# Reading a Nanobody Interface on Molybdenum Cofactor Biosynthesis Protein B

The starting design was a 113-residue nanobody set against a largely helical face of molybdenum cofactor biosynthesis protein B from Caldiarchaeum subterraneum. All structures and shifts in binding described here came from computation, not experiment.

Target sequence: MKPHEQHRAESPHNLRIAVLTASSSRYYKKIRNEAYVDESGENAVQKLRDLGHNVEYLGVVNDDILMIRSTVLTALEKGFDVVVITGGTGLSPRDVTIEALRPLFDKEVEGWGELFRVESYREIGSAAALSRTTAGIVNGRLIIALPGSPEAVRLALKLLGPEIPHIIHIARKT

Starting design: QVQLQESGGGLVQPGGSLRLSCAASGTTSNLVNMGWYRQAPGKERELVASIIRGGITGYAESVEGRFTISRDNVKNTLYLQMNSLKPEDTAMYYCRDEFPESWGQGTQVTVSS

Predicted starting complex, target first:
Amino acid sequence: MKPHEQHRAESPHNLRIAVLTASSSRYYKKIRNEAYVDESGENAVQKLRDLGHNVEYLGVVNDDILMIRSTVLTALEKGFDVVVITGGTGLSPRDVTIEALRPLFDKEVEGWGELFRVESYREIGSAAALSRTTAGIVNGRLIIALPGSPEAVRLALKLLGPEIPHIIHIARKT
Amino acid sequence: QVQLQESGGGLVQPGGSLRLSCAASGTTSNLVNMGWYRQAPGKERELVASIIRGGITGYAESVEGRFTISRDNVKNTLYLQMNSLKPEDTAMYYCRDEFPESWGQGTQVTVSS
């Protein structure tokens, strides 16, 4: 058995996951008690559940560094193993998800962005160069920031989703 | 199940100070992250400051260095000390518990000469 196959066989299942959507428009609808649709967040929930995990929270945060950071840290304090944030990763001044999260990392999963852009290139060509994503470890827990489109969420979770238990196992191995 | 009650707002001159309080009651054993939000007339509600159990704090850039958030875990009370107040700090101020979401009714802060 190859080493990574042994690590996967020993990796935890049934991880507790929070999914957050960074979206100003959805956030303001939420606090106004207005209806909204979160296709990407719902797709992320379903895909992660299909992988056998406990997705216990789907929520919306504003495109605000303080709110994103404090909400993620709260999820970690409440015992979530993984936090997946979709949205707010583009290049506009309001896109602050990566800037909010990267300073929290003990270690960044640096190859993740490279893999995502290579595979995204096969679907959307050179526009993939504009795609930002990151993943990192905070005290043995995994934080993942993804682009907000349903297509980007689908690709990202196809690629990274199966590796989540392995990443957690390695991050917690003393 | 958690009820939040803000107090301490009022009218103050520019450069003045106020201290806001937020008393939490009900099922308070799991108050991990509490925050102060504000909403100025015609604007959206924004996070101003947050504090996590264990004392980690965060502030919006517009208030950093002027506002101080603190909490008393024995009394289950959240505070916001607001110094060097400016007219642009005029807003309704709300306290919030993040998980599960609970909001107070708000307290008005008005900064004018």
């Amino acid at each position: 058995m190859k080493p990574h196959e042994q690590h996967r066989a020993e990796s935890p299942h049934n991880l507790r996951i929070a999914v957050l959507t960074a979206s100003s428009s959805r956030y303001y609808k939420k606090i106004r008690n207005e209806a909204y649709v979160d296709e990407s967040g719902e797709n992320a929930v379903q895909k992660l559940r299909d992988l056998g995990h406990n997705v216990e929270y789907l929520g919306v945060v504003n495109d605000d560094i303080l709110m994103i950071r404090s909400t993620v840290l709260t999820a970690l304090e409440k015992g979530f193993d993984v936090v997946v944030i979709t949205g707010g990763t583009g290049l506009s001044p309001r896109d602050v998800t990566i800037e909010a999260l990267r300073p929290l990392f003990d270690k960044e999963v640096e190859g993740w962005g490279e893999l995502f852009r290579v595979e995204s290139y096969r679907e959307i060509g050179s526009a993939a160069a504009l795609s930002r994503t990151t993943a990192g470890i905070v005290n043995g827990r995994l934080i993942i920031a993804l682009p907000g489109s349903p297509e980007a969420v689908r690709l990202a979770l196809k690629l990274l989703g199966p590796e989540i238990p392995h990443i957690i196992h390695i991050a917690r191995k003393t | 199940q958690v009820q939040l009650q803000e107090s301490g707002g009022g009218l103050v001159q520019p450069g003045g100070s106020l201290r806001l309080s937020c008393a939490a009651s009900g099922t308070t054993s799991n108050l991990v992250n509490m925050g102060w939000y504000r909403q100025a007339p015609g604007k959206e509600r924004e996070l101003v400051a947050s504090i996590i159990r264990g004392g980690i704090t965060g502030y919006a850039e517009s208030v950093e260095g002027r506002f101080t958030i603190s909490r008393d875990n024995v009394k289950n009370t959240l505070y916001l000390q607001m110094n060097s107040l400016k007219p642009e700090d005029t807003a309704m101020y709300y306290c919030r518990d993040e998980f599960p979401e609970s909001w107070g009714q708000g307290t008005q802060v008005t900064v004018s000469s």

Residues are numbered sequentially along each chain, not by an antibody scheme. The binder's V32 and N33 in CDR1, I52 in CDR2 and F99 in CDR3 lay along the target helix bearing S70 through K78. Framework residues Y37 and L47 covered target M67, with L47 also reaching target L66. Salt bridges joined binder E44, R53 and E101 to target R32, E77 and K30, respectively.

Each step tested a replacement on the incumbent, the best design up to that point.

## CDR2 beside target E77 and L66

The first step, R53H, replaced the arginine that paired with target E77. It left the nanobody a weaker predicted binder. The variant could not be placed reliably, but histidine is shorter and mostly neutral, so it probably could not sustain the salt bridge.

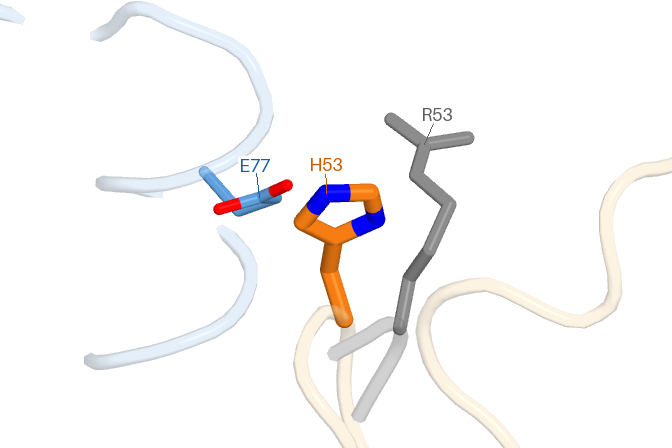
R53H overlaid on the earlier pose near target E77, with the old side chain gray, the new one orange and target residues blue. Here and below, any dashes link polar atoms that lie close in one sampled model; the text goes by what most predictions agree on, which may be fewer bonds.

G58D put an acidic side chain on a glycine that only grazed target L66. Given this replacement, the binder was expected to bind worse. No dependable model of the complex emerged. Glycine fits tight spaces and unusual backbone angles, and either property may have mattered.

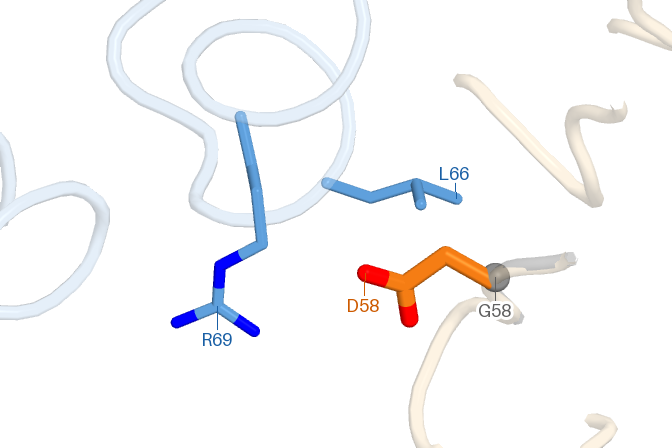
G58D overlaid on the earlier pose, with target L66 and R69.

G58L tried a hydrophobic side chain at the same spot beside target L66. The variant's predicted engagement with the target faded sharply. Its contacts were uncertain, but the loss suggested that charge alone was not the difficulty at this position.

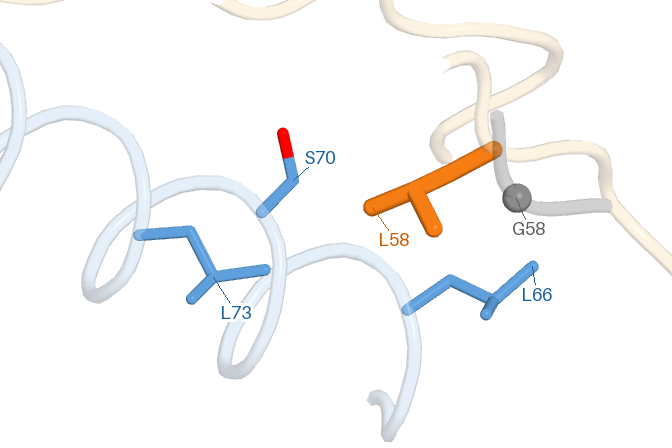
G58L with target L66, S70 and L73.

## CDR1 along the target helix

N30D turned an amide that brushed target K78 into a carboxylate. Against the incumbent, the predicted outcome was a wash, and the replacement was not kept. Binder D30 formed a salt bridge and a backbone hydrogen bond with target K78. The cost of stripping water from the charges may have cancelled their attraction.

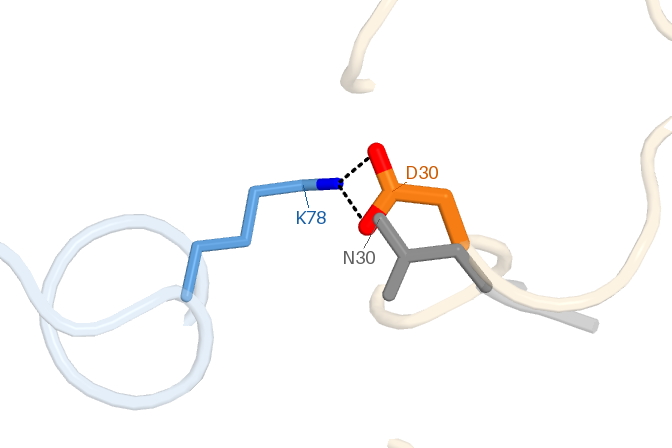
N30D with target K78.

N33H replaced an asparagine that rested on target T74 and hydrogen-bonded to both that residue and the backbone of target S70. Once introduced, it compromised the computed affinity. The binding geometry was unresolved, though a bulkier ring plausibly could not reproduce the amide's hydrogen bonds.

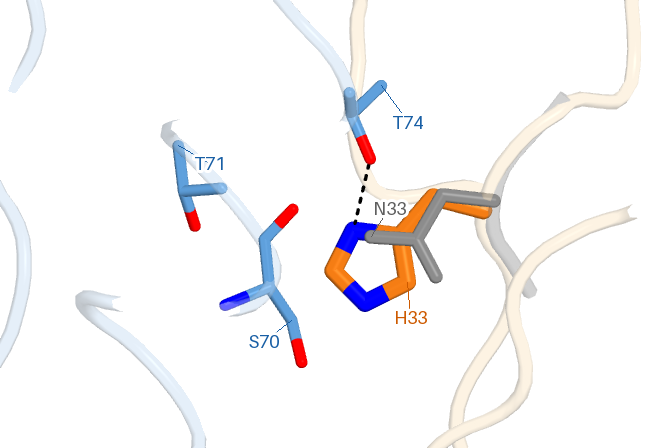
N33H with target S70, T71 and T74.

N30S shortened the side chain in glancing contact with target K78. It left the binder weaker in prediction, with no trustworthy placement. Since aspartate had been tolerated, the position may have preferred the size and shape that aspartate shares with asparagine.

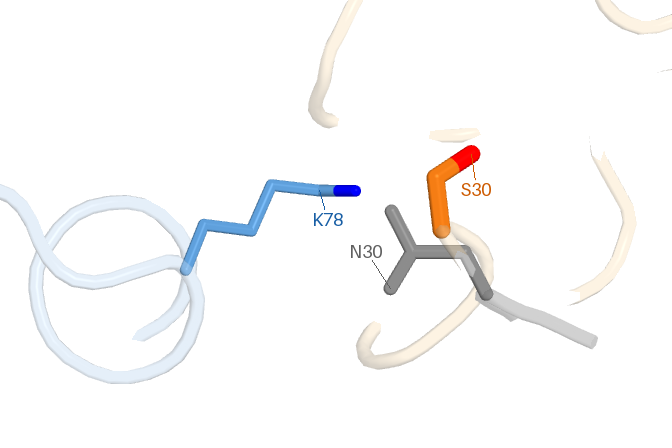
N30S with target K78.

## The flanks of CDR2 near target L66

Y59P exchanged a tyrosine at the edge of target L66 for proline. With this replacement, the binder was predicted to bind far worse. There were no reliable contacts to inspect. Proline removes the aromatic ring and constrains the backbone, and either change could have disturbed the local fold.

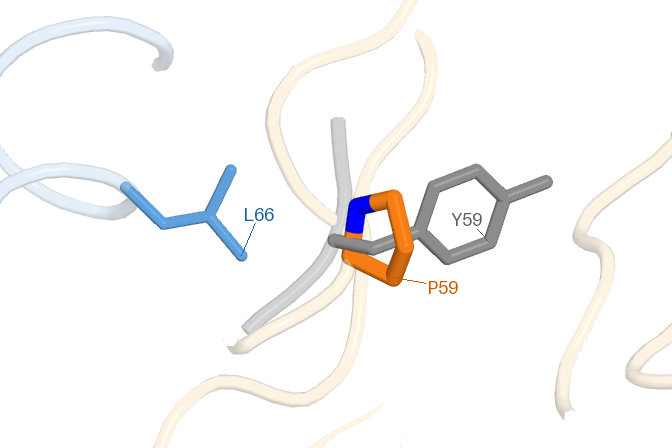
Y59P overlaid on the earlier pose, with target L66.

G58N offered a neutral, polar side chain where glycine skimmed target L66. Modelled engagement fell steeply, and the variant's position was uncertain. Acidic, hydrophobic and neutral polar residues had now all lost, which pointed to a need for glycine itself.

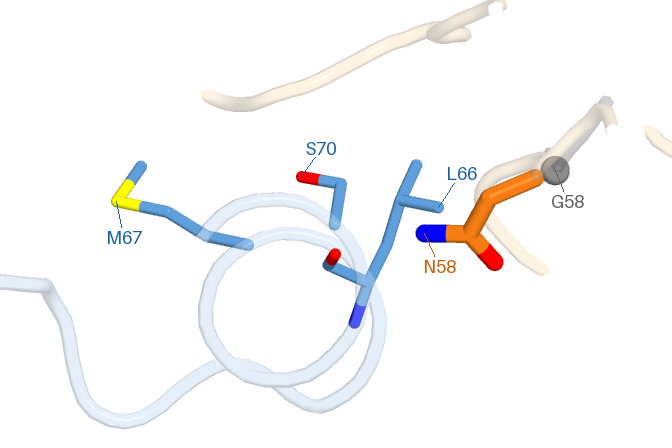
G58N overlaid on the earlier pose, with target L66, M67 and S70.

S50L enlarged a serine that lightly met target L66 and S70. Compared with the incumbent, the computed result was a loss. No convincing arrangement was found; leucine may have been too large to let the surfaces close together.

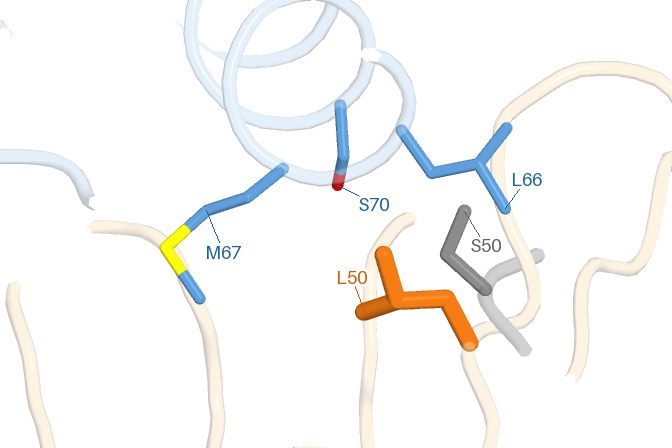
S50L with target L66, M67 and S70.

Y59G removed the side chain of the tyrosine bordering target L66. It severely compromised the predicted affinity and left the docking unclear. So large a loss from so marginal a contact suggested, as with proline, that the ring supported the binder's own structure.

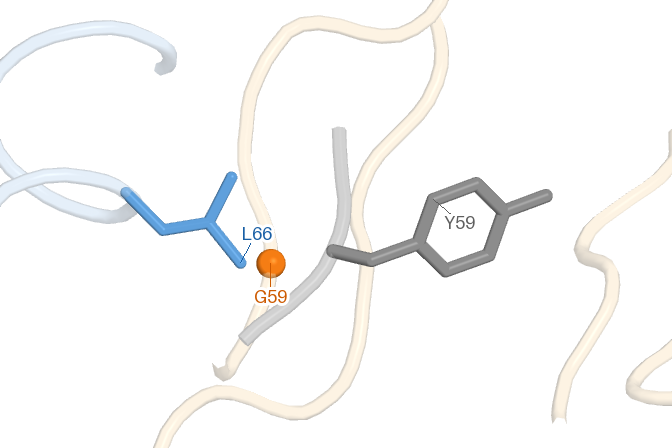
Y59G overlaid on the earlier pose, with target L66.

## CDR3 between target K30 and K78

E101I substituted a branched hydrocarbon for the glutamate paired with target K30. This left a much weaker predicted binder. Although the complex could not be modelled with confidence, isoleucine cannot form a salt bridge, and losing that pairing was the likely cause.

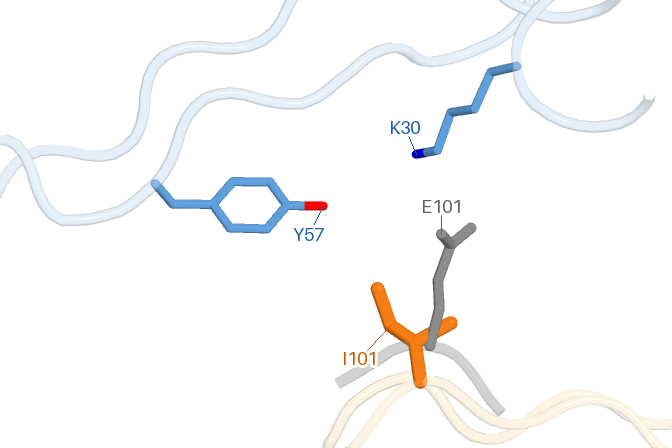
E101I overlaid on the earlier pose, with target K30 and Y57.

F99M replaced a phenylalanine that lay against target Y57, T71, T74, A75 and K78 and made a backbone hydrogen bond to that lysine. Given methionine, the binder was expected to bind far better, and this variant became the incumbent. Binder M99 kept the hydrogen bond and the packing with target Y57, A75 and K78, but no longer pressed on the threonines. A flexible chain perhaps fitted this hollow with less strain than a rigid ring.

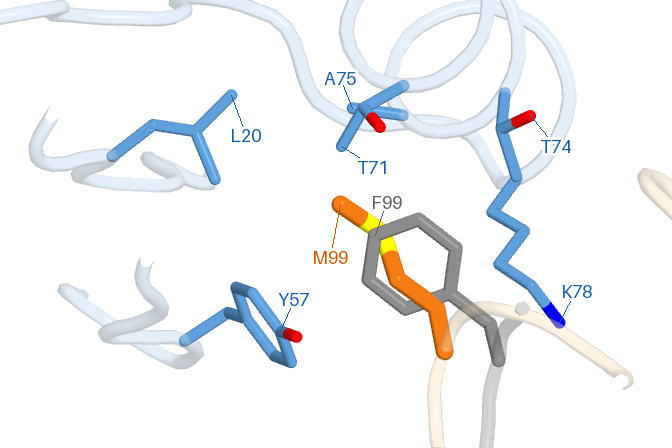
F99M with target L20, Y57, T71, T74, A75 and K78.

## The CDR2 side of the interface

R53H was next tested on the F99M incumbent, where the arginine still bridged to target E77. Predicted engagement faded greatly, and again no reliable pose emerged. The change in CDR3 had apparently not relieved the need for a long, positive side chain here.

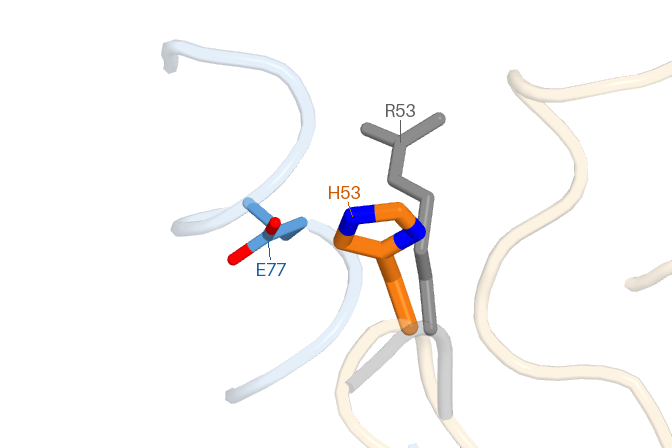
R53H overlaid on the incumbent's pose, with target E77.

Y59W enlarged the aromatic residue that just reached target L66. Set against the incumbent, it was a predicted loss. Tryptophan touched that leucine just as faintly, while binder I52 lost its packing against target L73. The larger ring may have nudged CDR2, consistent with a structural role best filled by tyrosine.

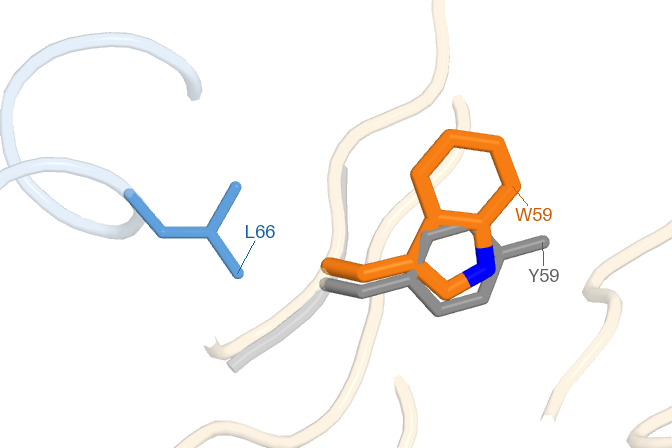
Y59W with target L66.

G58D was also repeated, at the glycine still grazing target L66. Introduced into this incumbent, it greatly reduced the computed affinity. The binder adopted a different pose, in which its D58 hydrogen-bonded to target Y27 and lay against target Y27 and I31. These contacts probably reflected displacement from a better arrangement that required glycine.

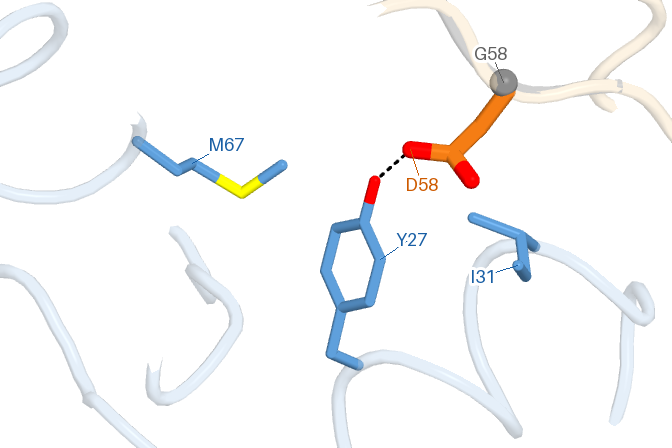
G58D with the old binder overlaid on the new pose, showing target Y27, I31 and M67.

## CDR3 near target T71 and Y57

E98M replaced a glutamate resting against target T71 with an uncharged chain of similar length. It left the binder stronger in prediction and joined F99M in the incumbent. Binder M98 settled against target S70 and T74. Elsewhere, binder N33 and S50 gained hydrogen bonds to target E77 and S70, respectively, and binder R53 gained packing with target E77. Binder N30 lost a backbone hydrogen bond to target K78, and binder V32 lost its packing with target T74 and E77. Methionine was probably easier to bury than a carboxylate, though the wider rearrangement may also have contributed.

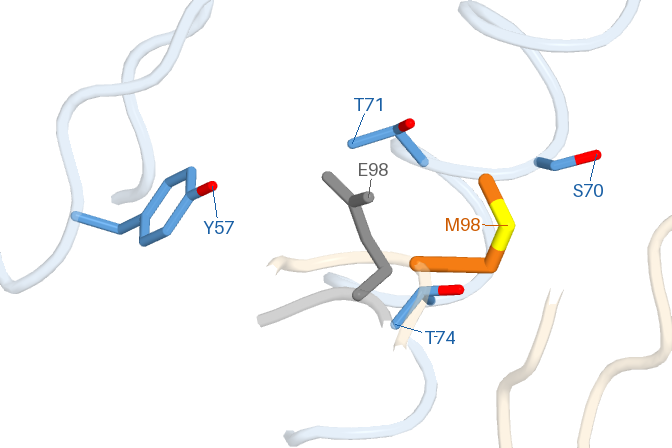
E98M with target Y57, S70, T71 and T74.

P100D exchanged a proline in slight contact with target Y57 for aspartate. With it, the binder was expected to bind better, and the replacement was kept. Binder D100 made no persistent target contact, so its own interactions did not explain the gain. However, binder D97 acquired a salt bridge with target K78, and binder R45 a backbone hydrogen bond to target Y27. Releasing proline's constraint may have let the loop and its neighbours settle more favorably.

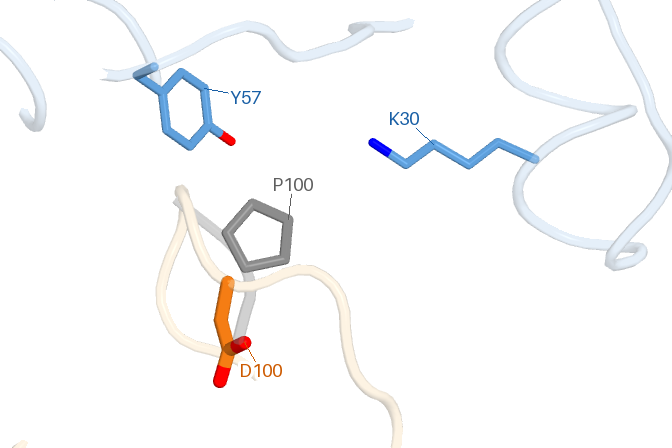
P100D with target K30 and Y57.

## The interface as a whole

The best design carried E98M/F99M/P100D. It was predicted to bind far better than the start, and its interface was modelled with confidence.

Final design: QVQLQESGGGLVQPGGSLRLSCAASGTTSNLVNMGWYRQAPGKERELVASIIRGGITGYAESVEGRFTISRDNVKNTLYLQMNSLKPEDTAMYYCRDMMDESWGQGTQVTVSS

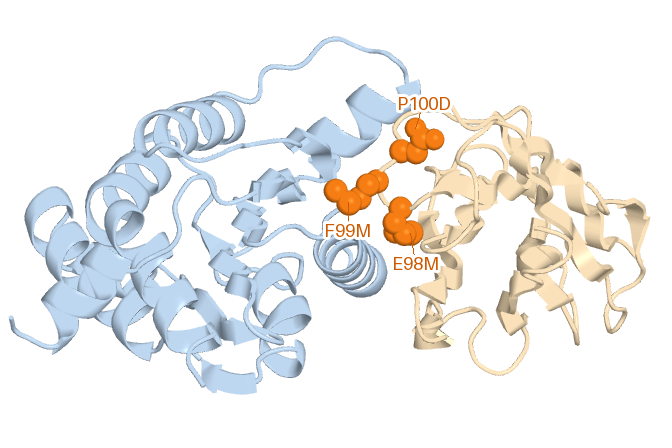
The final complex, with the target pale blue, the binder pale orange and the side chains of E98M/F99M/P100D as orange spheres.

The predictions favored flexible, nonpolar side chains in CDR3: binder M98 against target S70 and T74, and binder M99 among target Y57, T74, A75, K78 and F80. Beside them, aspartate was preferred to proline at binder position 100. They also favored complementary charges, with binder R53 facing target E77 and binder E101 facing target K30. The salt bridges from binder E44 and D97, and the hydrophobic contact of binder L47 with target L66 and M67, appeared in the final model but were never tested by replacement.

Elsewhere in the binder, the predictions favored asparagine at 33, asparagine or aspartate at 30, a small polar serine at 50, glycine at 58 and tyrosine at 59. They argued against removing the charges at 53 and 101, adding bulk at 33, 50 or 58, and assuming that a residue is free to change because it scarcely meets the target.